# Substitutions in an antibody against a bacterial dehydratase

A loop proline, set between two nearby cysteines, marked the site on the target, a putative bacterial pterin-4-alpha-carbinolamine dehydratase. The binder was an antibody Fv. All structures and binding outcomes here were computed, and none was measured experimentally.

Target sequence: MASELAQKECIPCKGGVPPLKGKELSILLEKLGNGWKVIDEHHLEKEYTFPNFRQALDFTIRAGELAEAQFHHPDIYLAWGKVKLTIWTHKINGLTESDFVWAAKADQEREKL

Starting antibody: VH: QVQLQESGPGLVKPSETLSLTCTVSGFTDDEYYLHWVRQAPGKGLEWLGVIPSDGQTKYNTPFTSRLTISVDTSKNQFSLKLSSVTAADTAVYYCARTDLDNNTHWGQGTLVTVSS VL: EIVLTQSPDFQSVTPKEKVTITCRASQSINSSLHWYQQKPDQSPKLLIKHASTLQSGIPSRFSGSGSGTDFTLTINSLEAEDAATYYCQQKYGRILTFGQGTKLEIK

Co-folded model of the target and the binder:
Amino acid sequence: MASELAQKECIPCKGGVPPLKGKELSILLEKLGNGWKVIDEHHLEKEYTFPNFRQALDFTIRAGELAEAQFHHPDIYLAWGKVKLTIWTHKINGLTESDFVWAAKADQEREKL
Amino acid sequence: QVQLQESGPGLVKPSETLSLTCTVSGFTDDEYYLHWVRQAPGKGLEWLGVIPSDGQTKYNTPFTSRLTISVDTSKNQFSLKLSSVTAADTAVYYCARTDLDNNTHWGQGTLVTVSS
Amino acid sequence: EIVLTQSPDFQSVTPKEKVTITCRASQSINSSLHWYQQKPDQSPKLLIKHASTLQSGIPSRFSGSGSGTDFTLTINSLEAEDAATYYCQQKYGRILTFGQGTKLEIK
């Protein structure tokens, strides 16, 4: 389920298309799972917890490298023992499949730690 | 069913500009990558560059000074221009289209010979 | 930036034998490694995507394995029509990289 998403690649949106919503959104969220939330049919959000700041920082670095490799970028919030990732497709101000692909890959990066 | 067709002159003189067009037909998504790839006779595949659905091109490093890739979305046409060609640019040129799941469609390829 | 190195460059093989072709990436690419077959005067044909997913219409004697930096294409019980050049390829973001190719001939 989530591994199928993580195998895909993020692709930039050309714009001018409606964001995912309704049933399409629910299907992708079910495939993604793993504690991610869709907020206001607009963005994906997940908070990861860690024993200390060093481990949270290490994950932040991995998330940043993933964003560059996929050329698809989240907001990253880093605090002691905590990283919160927020992602959407800015060009259409909402969600695309690439956002779910990115989120699935982020979970794989977490598992490597 | 996505289909790609390369077109352009088969012979180009040294120092001139090689110009090719790829016409895409069939169903097209809003999210894609369109690549140009070439293959010199008897050699391997060489990636030249890409134009994604957002139009922000990326070129293979050796070609950044000579290569331009562009798109005319109204005609579903993608263009390649390679300036200042030499005999080393003789190759079969392919266009290829990928989606986010790496479903891939290739054109048939077109041979371009650089010769006086 | 990522380099894919195939081994061997060339292999002459008896029909019905097992063939193994390797591809090594210069850095980890997880499972973003794909295999192509190309016969003379033809476009490349995708065999396997995502390291191990066999494409529709490709005979089951083809399989792929690996992740990270080391990947393998296997042909179980080689057939005459499998004579071709094989390429590994990865896509990481906007960049494609091809291996140098492995030419496979049938004895």
């Amino acid at each position: 389920m989530a591994s199928e998403l993580a195998q895909k690649e993020c692709i930039p949106c050309k714009g001018g298309v409606p964001p995912l919503k309704g049933k399409e959104l629910s299907i992708l969220l079910e495939k993604l799972g793993n504690g991610w939330k869709v907020i206001d049919e607009h963005h994906l959000e997940k908070e990861y917890t860690f024993p200390n700041f060093r481990q949270a920082l290490d994950f932040t670095i991995r998330a940043g490298e993933l964003a560059e490799a996929q050329f698809h970028h989240p907001d990253i919030y880093l605090a002691w023992g905590k990283v919160k990732l927020t992602i959407w497709t800015h060009k259409i101000n909402g969600l695309t499949e690439s956002d779910f692909v990115w989120a699935a890959k982020a979970d794989q990066e977490r598992e490597k730690l | 069913q996505v289909q790609l067709q390369e077109s352009g002159p088969g012979l180009v003189k040294p120092s001139e500009t090689l110009s090719l067009t790829c016409t895409v037909s069939g169903f097209t998504d809003d999210e894609y990558y369109l690549h140009w790839v070439r293959q010199a006779p008897g050699k391997g595949l060489e990636w030249l560059g890409v134009i994604p659905s957002d139009g922000q091109t990326k070129y293979n490093t050796p070609f950044t000074s000579r290569l331009t890739i562009s798109v005319d979305t109204s005609k579903n046409q993608f263009s390649l221009k390679l300036s200042s060609v030499t005999a080393a640019d003789t190759a079969v040129y392919y266009c290829a289209r990928t989606d986010l799941d790496n479903n891939t469609h290739w054109g048939q390829g077109t041979l371009v010979t650089v010769s006086s | 930036e990522i380099v894919l190195t195939q081994s061997p460059d060339f292999q002459s093989v008896t029909p019905k034998e097992k063939v193994t072709i390797t591809c090594r990436a210069s850095q980890s690419i997880n499972s973003s490694l794909h295999w192509y077959q190309q016969k003379p005067d033809q476009s490349p044909k995708l065999l396997i995507k995502h390291a191990s997913t066999l494409q529709s219409g490709i005979p089951s004697r083809f399989s792929g394995s690996g992740s990270g930096t080391d990947f393998t294409l296997t042909i179980n019980s080689l057939e005459a029509e499998d004579a071709a050049t094989y390429y590994c390829q990865q896509k990481y973001g906007r960049i494609l990289t091809f291996g140098q190719g492995t030419k496979l001939e049938i004895k």

H: and L: mark the antibody's heavy and light chains, while target residues carry no prefix. Numbering is sequential along each chain. Every candidate was made from the parent, the best design up to that point.

## H:Ser53 to Thr, L:Lys91 to Ile, L:Gly93 to Glu

H:Ser53 hydrogen-bonded to the Pro12 backbone, while L:Lys91 and L:Gly93 grazed Glu9. With Thr, Ile and Glu in their respective places, predicted binding weakened greatly. No reliable pose emerged, so the cause stayed unresolved.

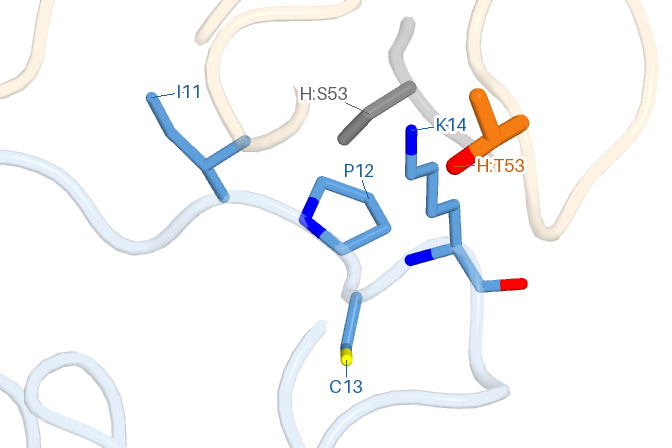
H:Ser53 to Thr, overlaid on the parent's pose near Pro12 and Lys14, with the old side chain gray, the new orange and target residues blue. Throughout, dashed lines are the polar contacts of just the one model drawn; the text follows the consensus of the predictions, so the two can differ.

## H:Thr98 to Trp

H:Thr98, in CDR-H3, only brushed Ile11. With Trp there, the complex was predicted to form far less readily. The antibody had no dependable placement, perhaps because the bulky indole distorted its loop.

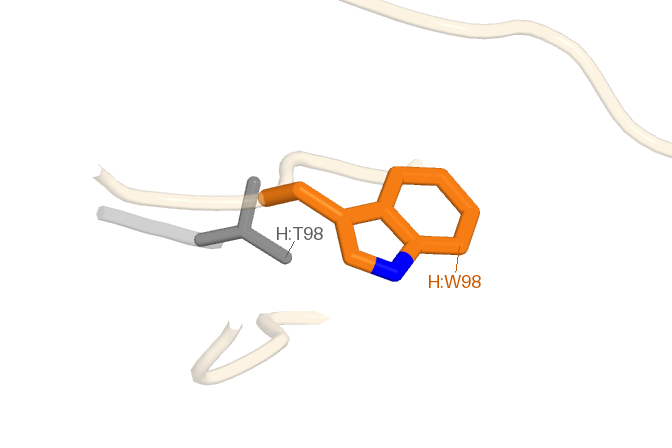
H:Thr98 to Trp, with no target residue close enough to draw.

## L:Arg94 to Met

L:Arg94, in CDR-L3, rested against Phe71. Met was expected to make the antibody a much poorer binder. No convincing complex remained, suggesting that a flexible chain could not replace arginine's charged tip.

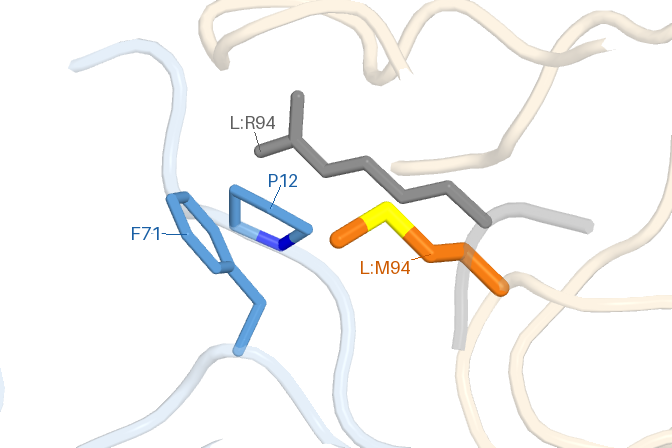
L:Arg94 to Met beside Pro12 and Phe71.

## H:Tyr33 to Leu, H:Asp99 to Val, H:Leu100 to Asn

H:Tyr33 hydrogen-bonded to the Cys10 backbone and covered Ile11 and Pro12. H:Asp99 grazed Ile11, and H:Leu100 contacted Lys8, Ile11 and Glu97. With Leu, Val and Asn respectively, computed affinity came out about even, and the parent was kept.

H:Leu33 lost the hydrogen bond but kept the packing, and H:Val99 stayed marginal. H:Asn100 retained a backbone bond with Glu9 and gained a hydrogen bond to Glu97, possibly offsetting the losses.

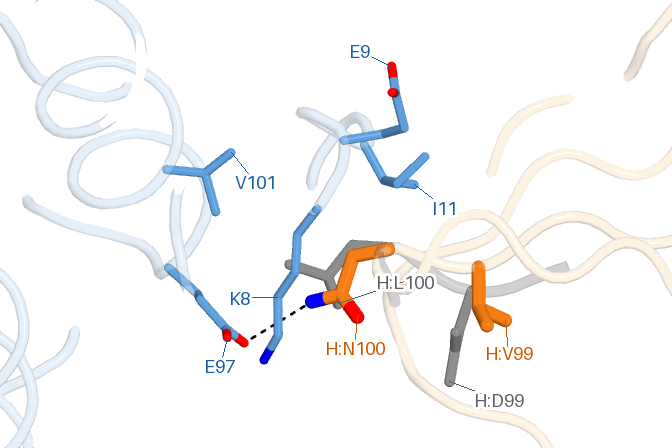
H:Leu100 to Asn and H:Asp99 to Val near Glu9, Ile11 and Glu97.

## H:Glu31 to Asp, H:Lys58 to Arg, H:Leu100 to Gly

H:Glu31 lay against Ile11, H:Lys58 had no steady partner, and H:Leu100 touched Lys8, Ile11 and Glu97. Changing them to Asp, Arg and Gly seemed to help predicted binding greatly, and this candidate became the parent.

H:Arg58 formed a salt bridge with Glu68, hydrogen-bonded to its backbone, and joined H:Tyr33 and H:Val50 in new packing around Phe71. H:Asp31 still touched Ile11, while H:Gly100 kept only the backbone bond to Glu9. Arginine's network was a plausible cause, although no substitution was isolated.

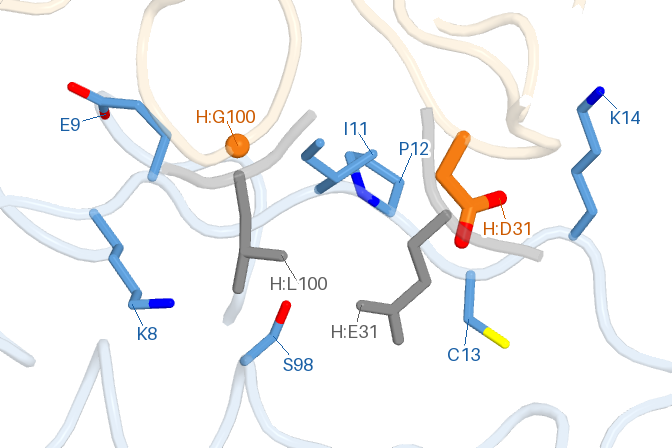
H:Leu100 to Gly and H:Glu31 to Asp near Lys8, Glu9, Ile11 and Lys14.

## H:Asp31 to Glu, H:Gln56 to Glu, H:Arg58 to Lys

H:Asp31 touched Ile11, H:Gln56 skimmed Phe71, and H:Arg58 held Glu68 and Phe71. With Glu at the first two positions and Lys at the third, the candidate was predicted to bind far worse.

H:Glu31 kept Ile11 and H:Glu56 met Phe71, but H:Lys58 made no lasting contact. Lysine preserved the charge yet probably could not reproduce arginine's flat, multiply bonding head. The added acid may also have contributed.

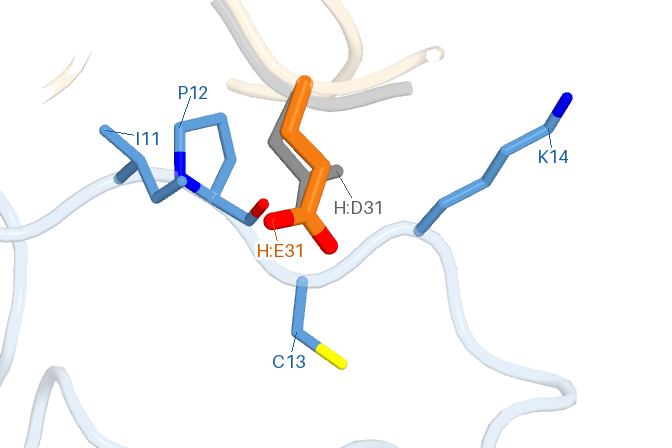
H:Asp31 to Glu beside Ile11, Pro12 and Lys14.

## H:Val50 to Trp

H:Val50, in CDR-H2, sat against Phe71. Trp sharply weakened modelled binding. No trustworthy pose was found, and the larger ring may have occupied space that Phe71 needed.

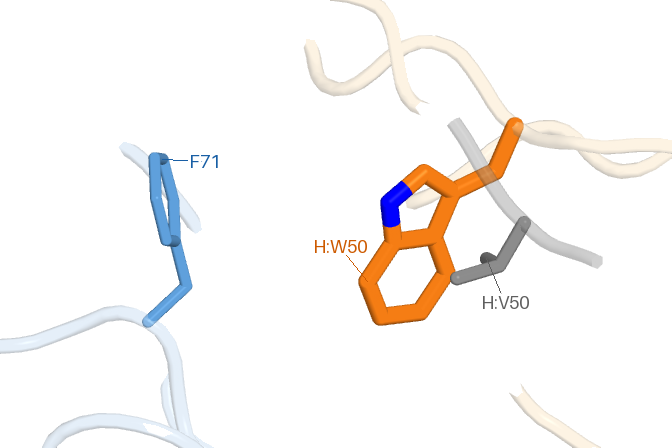
H:Val50 to Trp beside Phe71.

## L:His50 to Tyr, L:Tyr92 to Lys, L:Arg94 to Tyr

L:His50 hydrogen-bonded to the Gln7 backbone and L:Tyr92 to Glu109 and Lys112, while L:Arg94 paired with Glu68. With Tyr, Lys and Tyr respectively, the complex was expected to form much less readily. Its geometry was uncertain, possibly because several polar attachments were disturbed together.

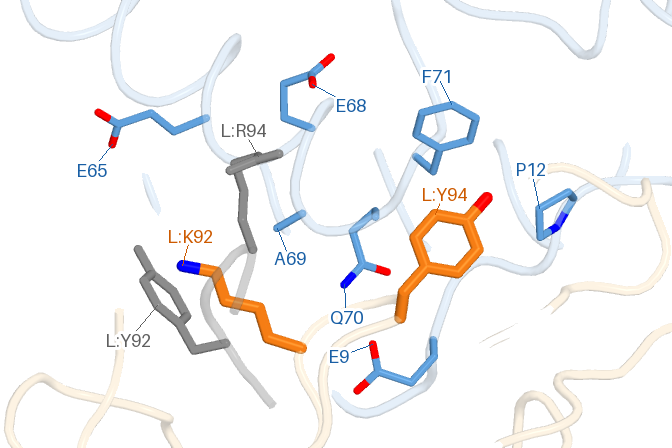
L:Tyr92 to Lys and L:Arg94 to Tyr near Glu68, Ala69 and Phe71.

## H:Gln56 to Arg

H:Gln56, in CDR-H2, scarcely reached Phe71. Arg rendered the antibody a stronger predicted binder and was carried forward. It lay against Phe71 and hydrogen-bonded to that residue's backbone, while H:Asp29 gained a backbone bond to Lys14. The longer side chain probably brought a hydrogen-bond donor within reach.

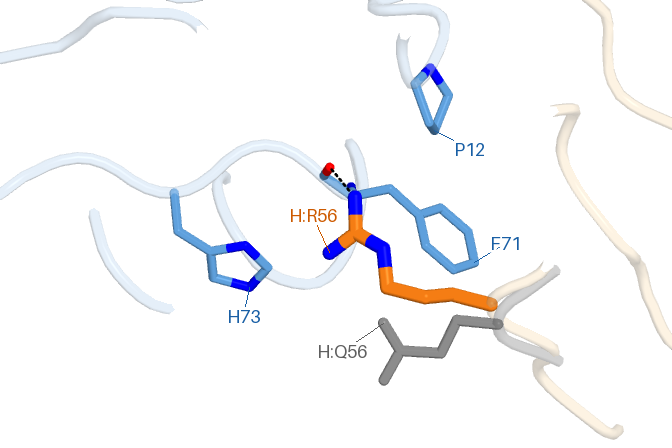
H:Gln56 to Arg near Pro12, Phe71 and His73.

## H:Ser53 to Gln

H:Ser53 hydrogen-bonded to the Pro12 backbone. The Gln variant's computed affinity came out roughly level, and Ser was retained. Gln had no steady contact, so the original bond appeared dispensable, unless new packing of H:Asn102 against Glu9 compensated.

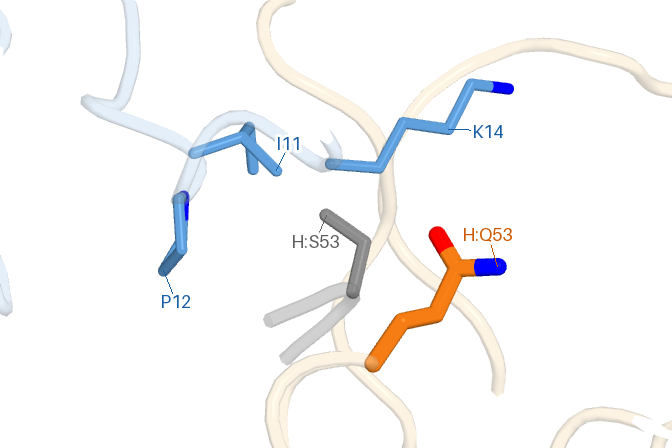
H:Ser53 to Gln near Ile11, Pro12 and Lys14.

## H:Asp30 to Glu

H:Asp30, in CDR-H1, just reached Lys14. Glu seemed to do little to predicted binding, leaving the parent in place. It touched Lys14 just as lightly, as might be expected of a similar acid at the interface's edge.

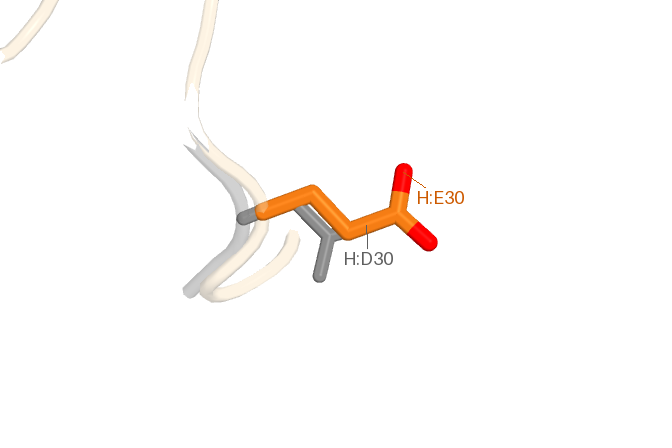
H:Asp30 to Glu, with no target residue near enough to show.

## H:Tyr33 to Glu, H:Arg56 to Leu, H:Arg58 to Leu

All three residues touched Phe71, and each hydrogen-bonded to target backbone. With Glu replacing the tyrosine and Leu both arginines, the candidate was predicted to bind far worse. No reliable pose remained, plausibly because the cluster around Phe71 had lost its aromatic ring and its donors.

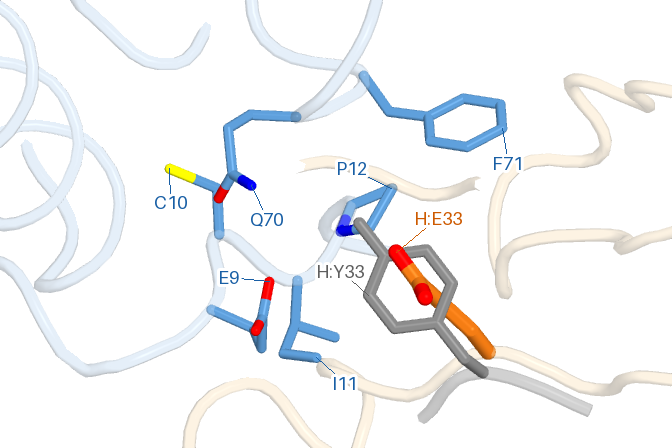
H:Tyr33 to Glu, overlaid on the parent's pose near Cys10, Pro12 and Phe71.

## H:Asp31 to Tyr, L:Tyr92 to Ile, L:Arg94 to Tyr

H:Asp31 engaged Ile11 and the Lys14 backbone, L:Tyr92 bonded to Glu109 and Lys112, and L:Arg94 touched Glu68 and Ala69. Substituting Tyr, Ile and Tyr greatly weakened computed binding.

H:Tyr31 met Ile11, Cys13 and Val17, L:Ile92 met Ala69, and L:Tyr94 met Phe71, which lost H:Tyr33 and H:Val50. The new packing apparently could not repay those losses and the missing hydrogen bonds.

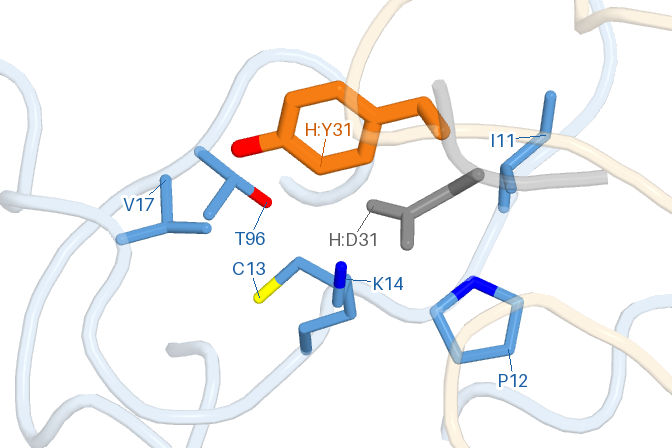
H:Asp31 to Tyr near Ile11, Cys13, Lys14 and Val17.

## H:Arg58 to Leu, H:Asp101 to Ser, L:Tyr92 to His

H:Arg58 and H:Asp101 formed salt bridges with Glu68 and Lys8, and L:Tyr92 bonded to Glu109 and Lys112. With Leu, Ser and His respectively, the complex was predicted to form far less readily.

H:Leu58 and H:Ser101 found no stable partners, L:His92 rested on Ala69, and heavy-chain packing around Phe71 thinned. Any of these changes could have mattered.

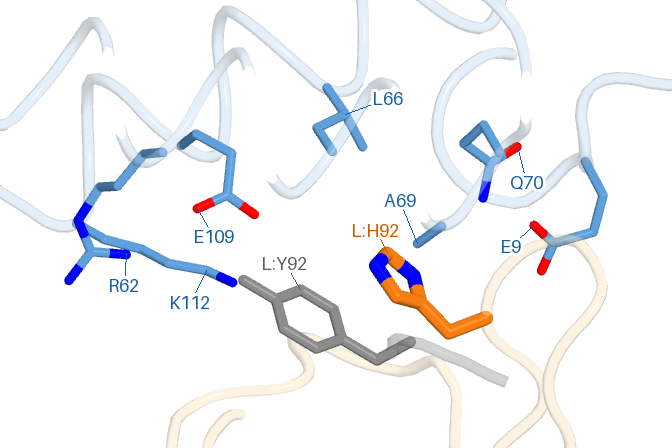
L:Tyr92 to His near Ala69, Glu109 and Lys112.

## H:Asp99 to Tyr

H:Asp99 made only glancing contact with Ile11. Tyr was expected to leave the antibody much less able to bind. No dependable pose was available to explain why. Since Val had been tolerated in an earlier combination, bulk seemed a likelier problem than lost charge.

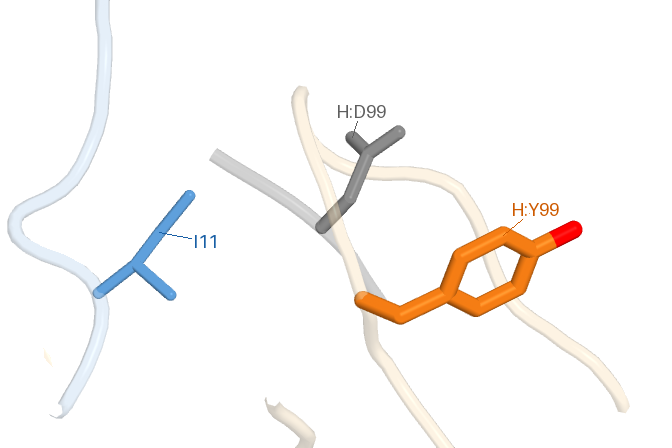
H:Asp99 to Tyr beside Ile11.

## H:Arg58 to Met

H:Arg58 linked Glu68 and Phe71. The Met variant's predicted affinity came out behind the parent's. Met preserved the Phe71 packing but made neither the salt bridge nor the backbone hydrogen bond, suggesting that these polar contacts with Glu68 had value of their own.

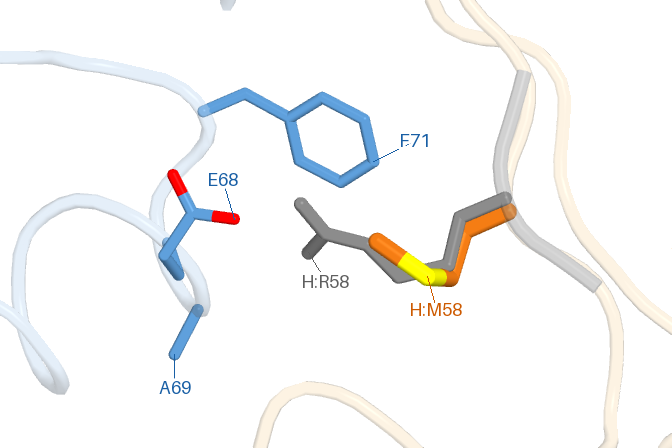
H:Arg58 to Met near Glu68, Ala69 and Phe71.

## H:Gly100 to Met

H:Gly100 offered only its backbone bond to Glu9. Met appeared to help modelled binding, and this candidate became the parent. It kept that bond and nestled against Lys8, Ile11, Glu97 and Ser98, probably filling space that glycine had left empty.

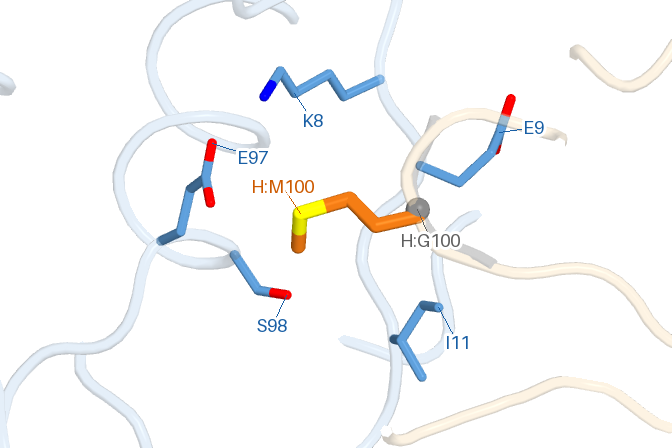
H:Gly100 to Met among Lys8, Glu9, Ile11, Glu97 and Ser98.

## L:Ser28 to Ala

L:Ser28, in CDR-L1, hydrogen-bonded to Lys112. The Ala candidate was predicted to bind about as well, and Ser stayed. Ala merely brushed Lys112, whose bonds with L:Asn30 and L:Tyr92 may have sufficed.

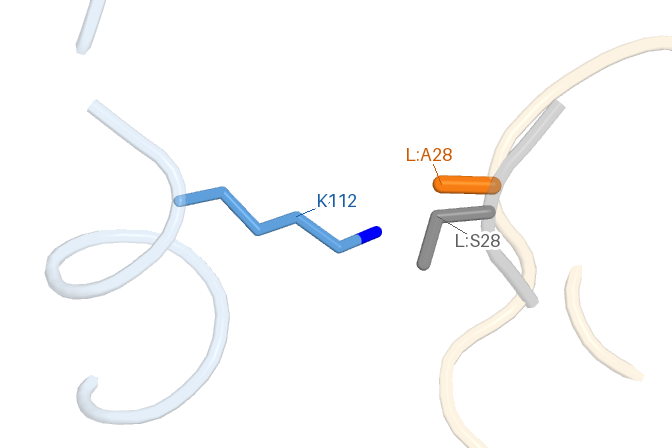
L:Ser28 to Ala beside Lys112.

## What the target wanted from a binder

The best design combined H:Glu31 to Asp, H:Gln56 to Arg, H:Lys58 to Arg and H:Leu100 to Met. Its interface was confidently modelled, and its predicted binding was far better than the starting antibody's.

Final sequence: VH: QVQLQESGPGLVKPSETLSLTCTVSGFTDDDYYLHWVRQAPGKGLEWLGVIPSDGRTRYNTPFTSRLTISVDTSKNQFSLKLSSVTAADTAVYYCARTDMDNNTHWGQGTLVTVSS VL: EIVLTQSPDFQSVTPKEKVTITCRASQSINSSLHWYQQKPDQSPKLLIKHASTLQSGIPSRFSGSGSGTDFTLTINSLEAEDAATYYCQQKYGRILTFGQGTKLEIK

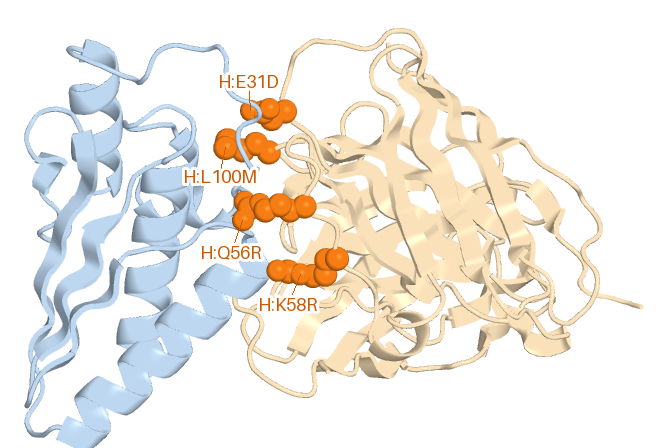
The whole final complex, with the target pale blue, the antibody pale orange and side chains differing from the start as orange spheres.

The predictions favored a grip on two patches. Around Glu68 and Phe71, they preferred H:Arg56 and H:Arg58, long side chains that both packed and donated hydrogen bonds, beside a compact H:Val50. Along the loop from Lys8 to Lys14, they preferred flexible, hydrophobic H:Met100 over glycine. H:Tyr33 spanned both patches, although Leu was tolerated there in one early combination.

They also favored keeping L:Arg94 and, on evidence from combined substitutions only, the polar contacts of H:Asp31, H:Asp101 and L:Tyr92. H:Asp30, H:Ser53 and L:Ser28 each allowed some freedom. The changes to avoid were large aromatics at H:Val50, H:Thr98 or H:Asp99, and nonpolar replacements for H:Arg58 or L:Arg94.